# Nanobody substitutions against a putative gamma-glutamylcyclotransferase

The target was a putative gamma-glutamylcyclotransferase from Methylohalomonas lacus, possibly a single domain of it. Its binding site combined helices and loops, mixing aromatic and aliphatic patches with acidic residues and arginines.

Target sequence: MSRYGVFVYGTLLDADLRCEVCGRSVPAAPARLPDYRRYRLRNLPYPGIVAEPGAEVVGQLLDVDARTLAALDRYEDSCYERRLLEVDSEAGRQRAYVYVIPQARRHLIDPRDWDLDRWRRWARRRG

Starting nanobody: QVQLQESGGGLVQPGGSLRLSCAASGTIFRISPMGWYRQAPGKERELVASILAADITYYAESVEGRFTISRDNVKNTLYLQMNSLKPEDTAMYYCRDAKSDSWGQGTQVTVSS

The predicted pose of the binder on its target:
């Protein structure tokens, strides 16, 4: 059974949102993606990352099966492109899938940093 | 292919209320981020409210406390309840499904005394 790494850095850091998207709880561990920077996206409530030498994105590395990877692909906004990149975790460096803003769509970047704590303050649950 | 159709706009006095609806046809992924956007004449389109998986909602600062986004996954309909309307809320309102990048045709909201 194939297992895949997926690096997340935005709304999927929220465990409840992630669980609903994936259809189950998935293993997650702290991780970092070198040479990328996280930004707000213009007129979107979730962030994007673009290549930026010397920068770093702090996030989490998920361990998923093929069904869960397909569910993530169905969830993600069409503005992202899935790439296979090297990430660092306590377990070492490994390849993981990452949803990034491609060069052709850099016009979507709002130059302000995206902040999870601010997003959680604005985000509301219904229910 | 997802098609979206907004309704519920109209002319209303300041302080009034309207409820917008966005009916979806085709396959809607129930956890897809959906949102309401608005565009006033001569201005750029702006995000008003979004609803994400786990029913997490987001609101622009200008509407927080006055507007409520919701969706009915059985009826495939997205809603925006707009209360305490102000003249600056006058705009064409659009709904969007993020996964398909589909937009509706818009419904006009005019707030005027």
């Amino acid at each position: 059974m194939s297992r895949y790494g997926v690096f997340v850095y935005g709304t999927l850091l929220d465990a409840d949102l992630r669980c609903e998207v994936c259809g189950r709880s998935v293993p997650a561990a702290p991780a970092r993606l070198p040479d990328y920077r996280r930004y707000r996206l213009r007129n979107l409530p979730y962030p994007g990352i673009v290549a930026e030498p010397g920068a770093e994105v702090v996030g989490q590395l998920l361990d998923v099966d093929a069904r869960t990877l397909a569910a993530l692909d169905r969830y993600e906004d069409s503005c992202y492109e899935r790439r296979l990149l090297e990430v660092d975790s306590e377990a070492g460096r490994q390849r993981a899938y990452v949803y990034v803003i491609p060069q052709a769509r850099r016009h979507l970047i709002d130059p302000r940093d995206w902040d999870l704590d601010r997003w959680r303050r604005w985000a509301r649950r219904r229910g | 292919q997802v098609q979206l159709q907004e309704s519920g706009g109209g002319l209303v006095q300041p302080g009034g209320s309207l409820r917008l609806s966005c009916a979806a046809s085709g396959t809607i992924f129930r956890i897809s981020p959906m949102g309401w956007y608005r565009q006033a004449p001569g201005k750029e389109r702006e995000l008003v409210a979004s609803i994400l998986a786990a029913d997490i909602t987001y609101y622009a600062e200008s509407v927080e406390g006055r507007f409520t986004i919701s969706r009915d996954n059985v009826k495939n309909t997205l809603y925006l309840q707009m209360n305490s309307l102000k003249p600056e809320d006058t705009a064409m309102y659009y709904c969007r499904d993020a996964k398909s990048d589909s937009w509706g045709q818009g419904t006009q909201v005019t707030v005027s005394s």

All structures and binding outcomes here were computed rather than measured. Numbering ran sequentially along each chain, not by an antibody scheme. Every substitution was in the binder, and each mutant was compared with the baseline, the best design up to that point.

## A53->L

Given A53->L, the binder was predicted to bind worse. In CDR2, alanine had touched target L17, whereas leucine reached target E20 and V21. Binder I31 lost those same partners, suggesting that the larger side chain crowded out a neighbour.

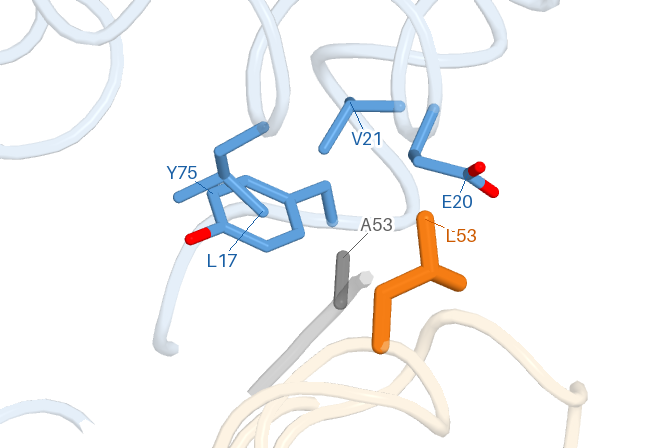
A53->L beside target L17, E20 and V21, with the old side chain gray, the new one orange and target residues blue. These views use one predicted model apiece and draw its polar contacts as dashes; the text goes by what most predictions agree on, which may be fewer bonds.

## A98->G

The computed guess was that A98->G left binding about unchanged. This CDR3 position traded contact with target D77 for backbone hydrogen bonds with S78, perhaps offsetting the contacts lost in CDR1.

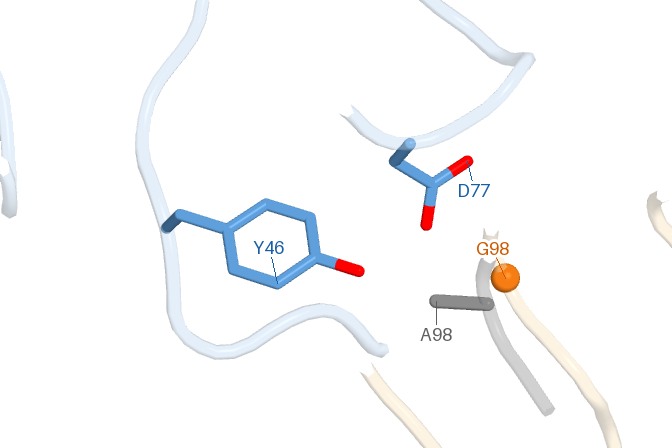
A98->G near target Y46 and D77.

## I56->M

The I56->M mutant, modelled with the target, seemed no different as a binder. In CDR2, methionine kept isoleucine's contacts with target L17, W119 and R125 and added D14. Either hydrophobic side chain apparently suited this patch.

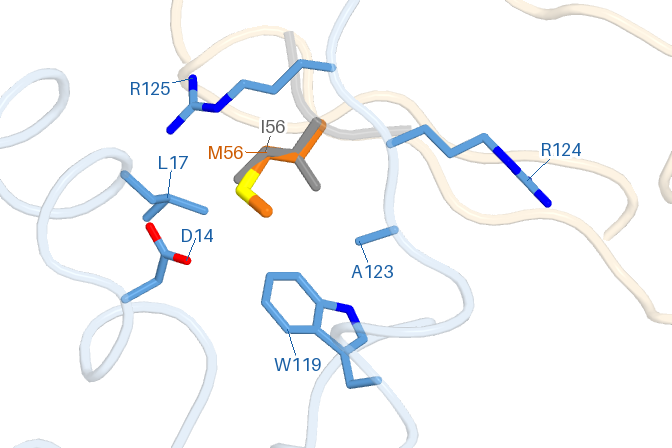
I56->M among target D14, L17, W119 and R125.

## I31->Y and A53->K

Together, I31->Y and A53->K were expected to weaken binding greatly. In CDR1, isoleucine had rested against target E20, V21 and Y75, but tyrosine found no lasting partner. Lysine left target L17 and took over that patch, again suggesting competition for space, though either substitution could have been responsible.

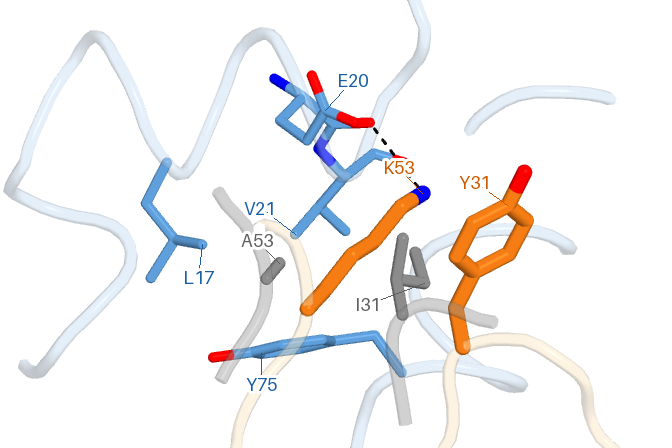
I31->Y and A53->K near target E20, V21 and Y75.

## R96->H

With R96->H, predicted binding was far worse. The CDR3 arginine had formed a salt bridge with target D77, while histidine made no stable contact. Shorter and mostly uncharged, it probably could not replace that pairing.

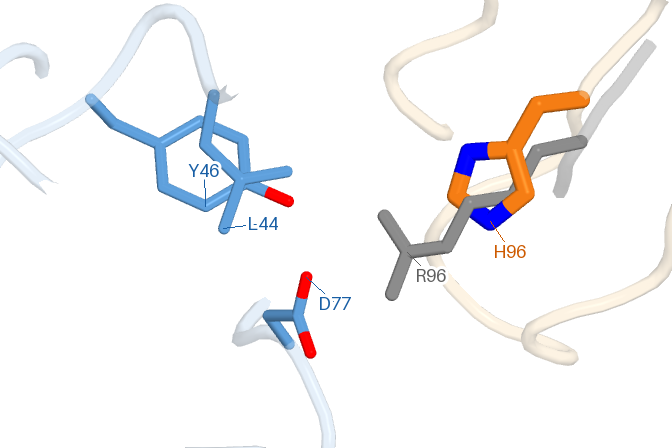
R96->H near target Y46 and D77.

## F29->S

The prediction was that F29->S strengthened binding, and it entered the baseline. The CDR1 phenylalanine had leaned on target R74, which serine only grazed. Binder A53 gained target Y75, and A54 exchanged its hydrogen bond to E20 for packing. Removing the ring may have let the loops settle, but the contacts offered no clear explanation.

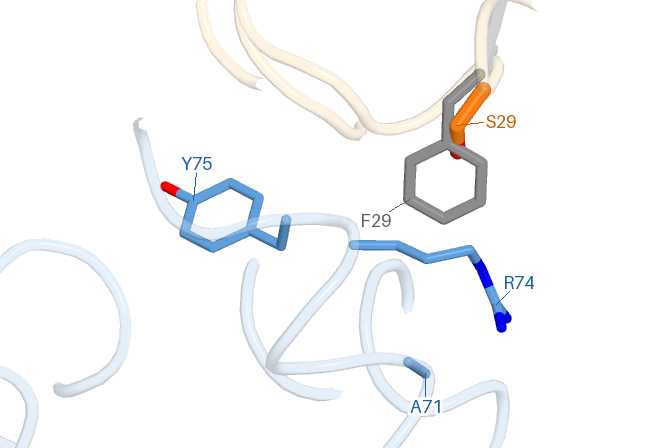
F29->S beside target R74 and Y75.

## A98->K and K99->N

The mutant carrying A98->K and K99->N appeared far weaker in modelling. Alanine had engaged target D77 and, by now, S78, while lysine had bonded to the D73 backbone and lain against R74. The mutant could not be placed reliably, so its contacts were unknown.

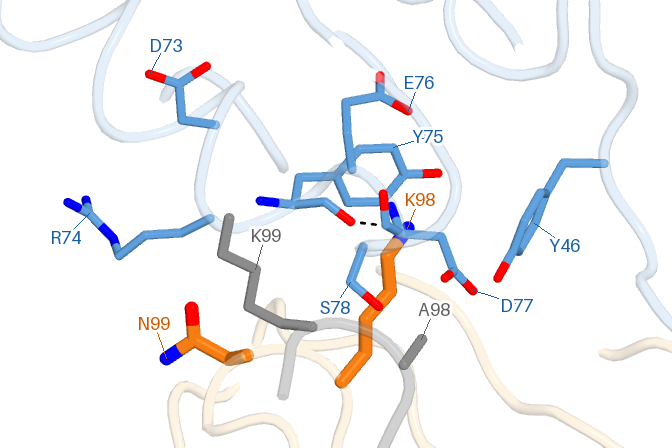
A98->K and K99->N with target D73, R74, D77 and S78.

## I31->H and P33->K

I31->H with P33->K was expected to improve binding, and both joined the baseline. Position 31 moved from target V21 and Y75 to E20. Lysine kept proline's contacts with target Y46 and Y75 and added a salt bridge to E76. A long carbon chain with a charged tip plausibly suited aromatics bordered by an acid, although the pair shared the credit.

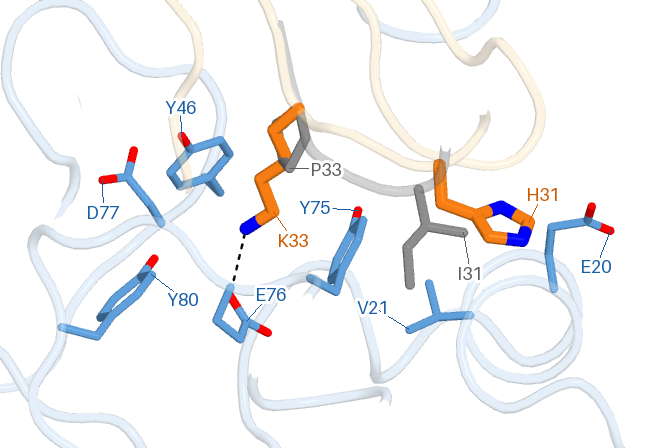
I31->H and P33->K among target E20, Y46, Y75 and E76.

## K33->F

Given K33->F, the binder was predicted to bind worse. Phenylalanine lay against target L44, P45 and Y46 but gave up Y75 and the E76 salt bridge. Binder R30 also lost its bridge to target E20. Hydrophobic contact apparently could not repay those losses.

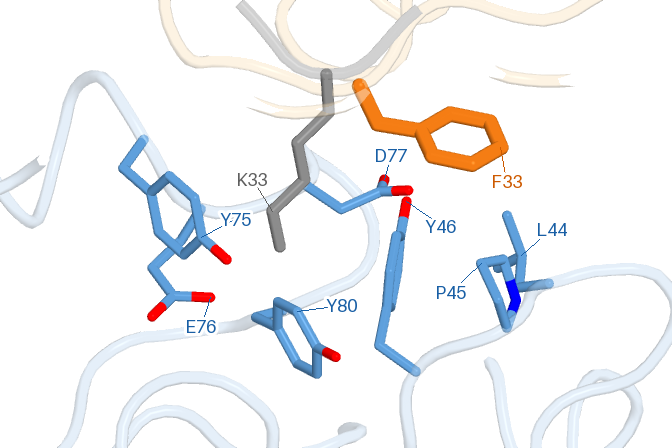
K33->F among target P45, Y46, Y75 and E76.

## A98->G on the updated baseline

The computed guess was again that A98->G made little difference. Glycine lost target D77 but retained the backbone bonds with S78, suggesting that alanine's methyl group contributed little.

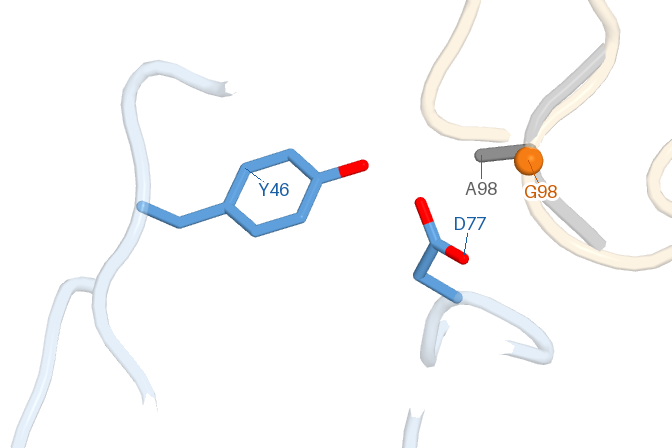
A98->G beside target Y46 and D77.

## A53->K and A98->L

Modelled in the complex, the mutant with A53->K and A98->L seemed a far weaker binder. Lysine spread from target Y75 onto E20 and V21, while binder R30 and H31 lost E20. Leucine abandoned target D77 and S78 for P45 and Y46, and binder K33 switched its bridge from E76 to D77. Added bulk may have disturbed both regions.

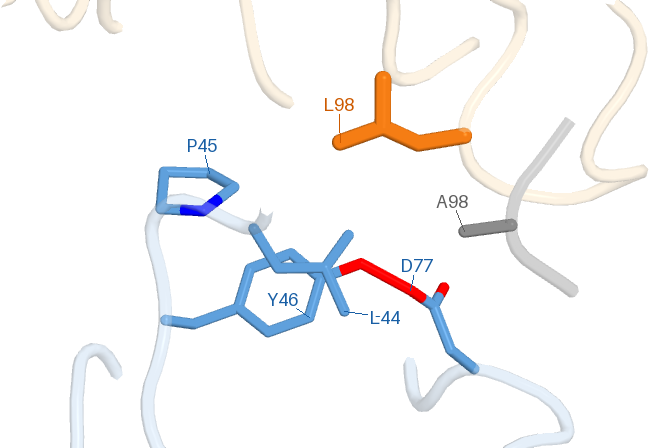
A98->L near target P45, Y46 and D77.

## A53->R and D101->N

A53->R with D101->N was expected to weaken binding sharply. Arginine left target Y75 for E20 and V21, and binder R30 and H31 again lost E20. CDR3 position 101 only brushed target S78 before and after, making crowding at 53 the likelier, though unproven, cause.

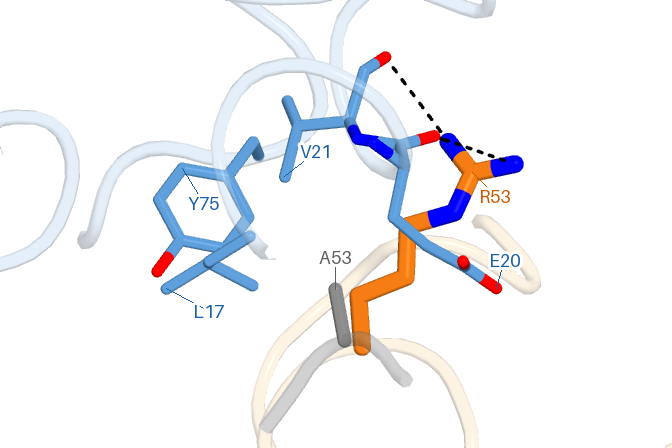
A53->R beside target E20, V21 and Y75.

## T57->L and A98->Q

With T57->L and A98->Q, predicted binding was far worse. In CDR2, threonine had only skimmed target W122, A123 and R124, whereas leucine made a backbone bond with R124 and touched R126. Glutamine exchanged target D77 and S78 for a hydrogen bond to Y46. The salt bridges from binder K33 and R96 disappeared, probably outweighing the gains.

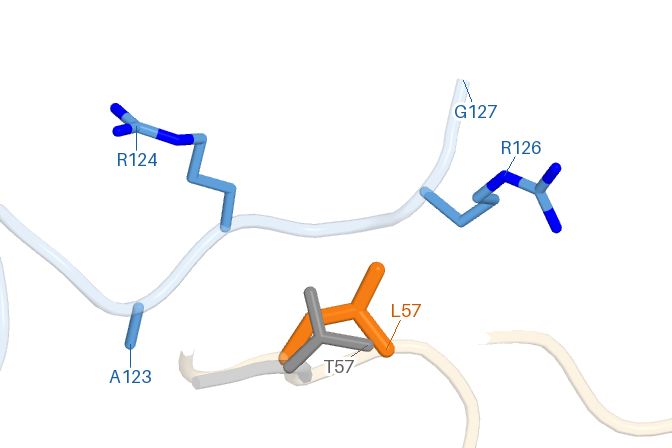
T57->L near target R124 and R126.

## A54->L

The prediction was that A54->L left binding about the same. In CDR2, leucine kept target E20 and added D16 and L17. There seemed to be room here, but no evident reward for filling it.

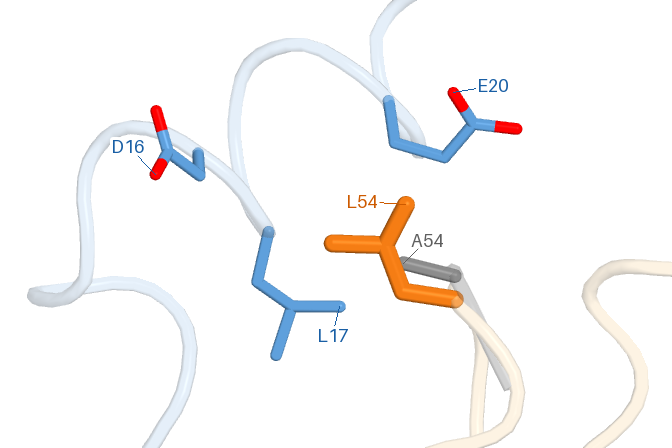
A54->L beside target D16, L17 and E20.

## T57->M and A98->S

The modelled mutant with T57->M and A98->S seemed a weaker binder. Methionine engaged target R124 and R126 as leucine had, and serine preserved alanine's contacts with D77 and S78. Binder R30 and H31 lost target E20, but the local contacts did not explain why.

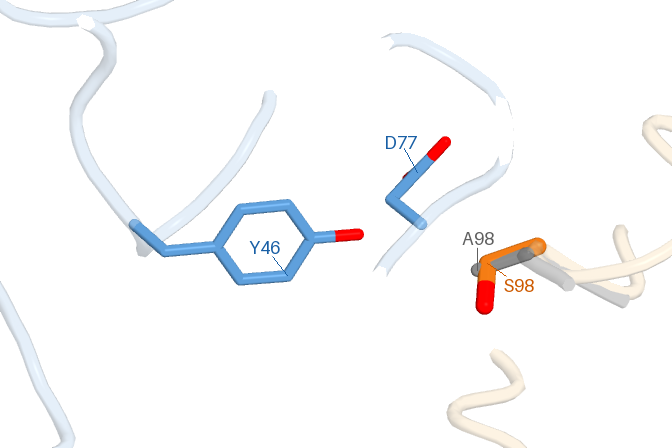
A98->S near target Y46 and D77.

## Y58->F

Y58->F was expected to improve binding and was carried into the baseline. The CDR2 ring kept target P45 and W122 and gained W119 and A123. Without its hydroxyl, it probably fitted more snugly into this nonpolar patch.

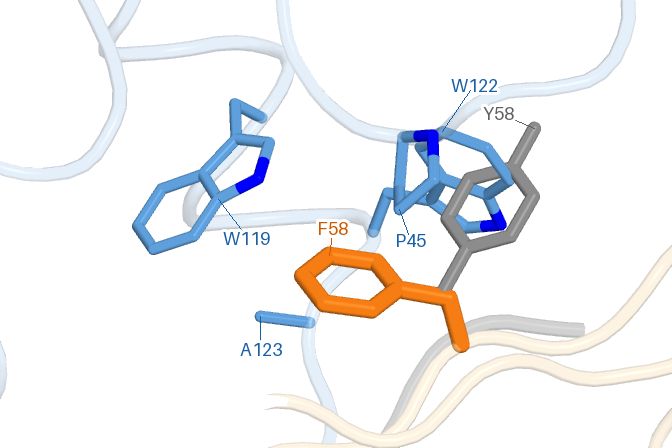
Y58->F among target P45, W119, W122 and A123.

## F58->N and D101->Q

Given F58->N and D101->Q, the binder was predicted to bind far worse, and no trustworthy pose emerged. Aspartate had only brushed target S78, whereas phenylalanine had covered P45, W119, W122 and A123. A small polar amide would probably suit that patch poorly, though neither substitution was tested alone.

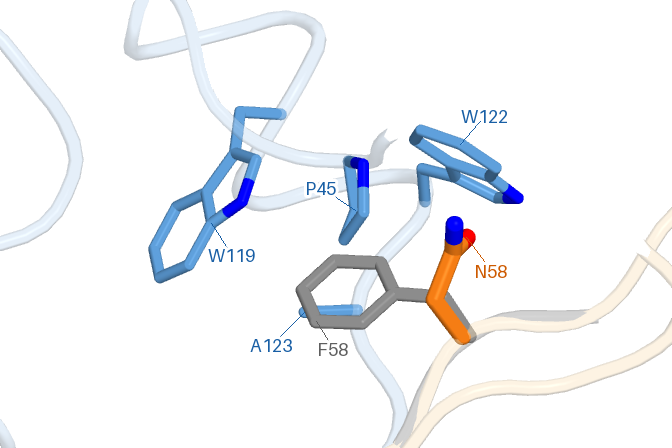
F58->N, laid onto the earlier design's pose, near target P45, W119 and W122.

## A98->V and D101->Q

The computed guess was that A98->V with D101->Q greatly weakened binding. Valine kept target D77 but lost the backbone bonds with S78, which glutamine now hydrogen-bonded instead. Binder F58 also lost target A123. Valine's branching may have shifted CDR3, but its effect could not be separated from glutamine's.

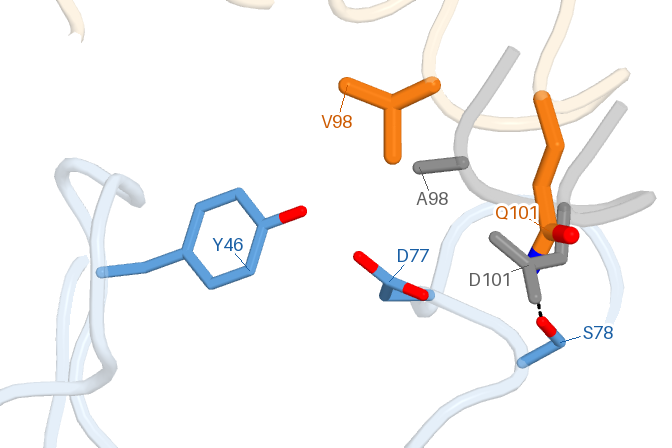
A98->V and D101->Q near target D77 and S78.

## The resulting design

The best design combined F29->S, I31->H, P33->K and Y58->F. It was predicted to bind far better than the starting nanobody, with a confidently modelled interface.

Final sequence: QVQLQESGGGLVQPGGSLRLSCAASGTISRHSKMGWYRQAPGKERELVASILAADITFYAESVEGRFTISRDNVKNTLYLQMNSLKPEDTAMYYCRDAKSDSWGQGTQVTVSS

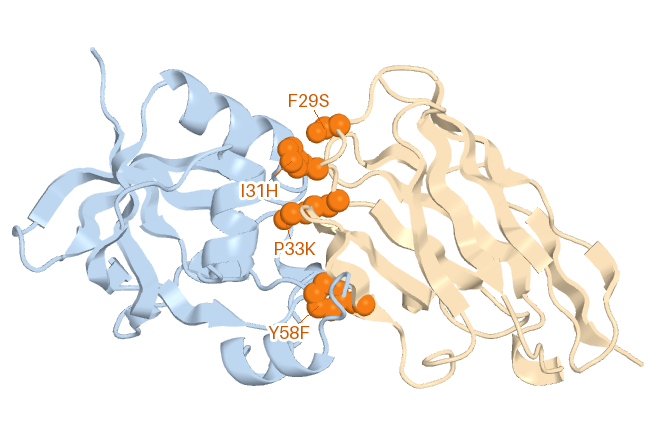
The whole final complex, with the target pale blue, the binder pale orange and side chains differing from the start as orange spheres.

## What this target wanted from a binder

The predictions favored positive side chains facing the target's acids: binder K33 at E76, R96 at D77, and R30, alongside H31, at E20. They also favored phenylalanine at binder 58 against target P45, W119 and W122, isoleucine or methionine at 56, and serine over phenylalanine at 29. Supporting contacts came from binder framework hydrogen bonds to target N43, from K99 against target R74, and from the salt bridges of binder D55 and E64 to target R126 and R124.

Small residues were favored at binder 53 and 98: alanine at the former, and alanine or glycine at the latter, preserving backbone bonds with target S78. Position 54 tolerated leucine. The predictions argued against bulk at 53 and against losing the salt bridges at 33 or 96. Larger residues at 57 or 98 and a small polar residue at 58 also looked unfavorable, although that evidence came only from paired substitutions.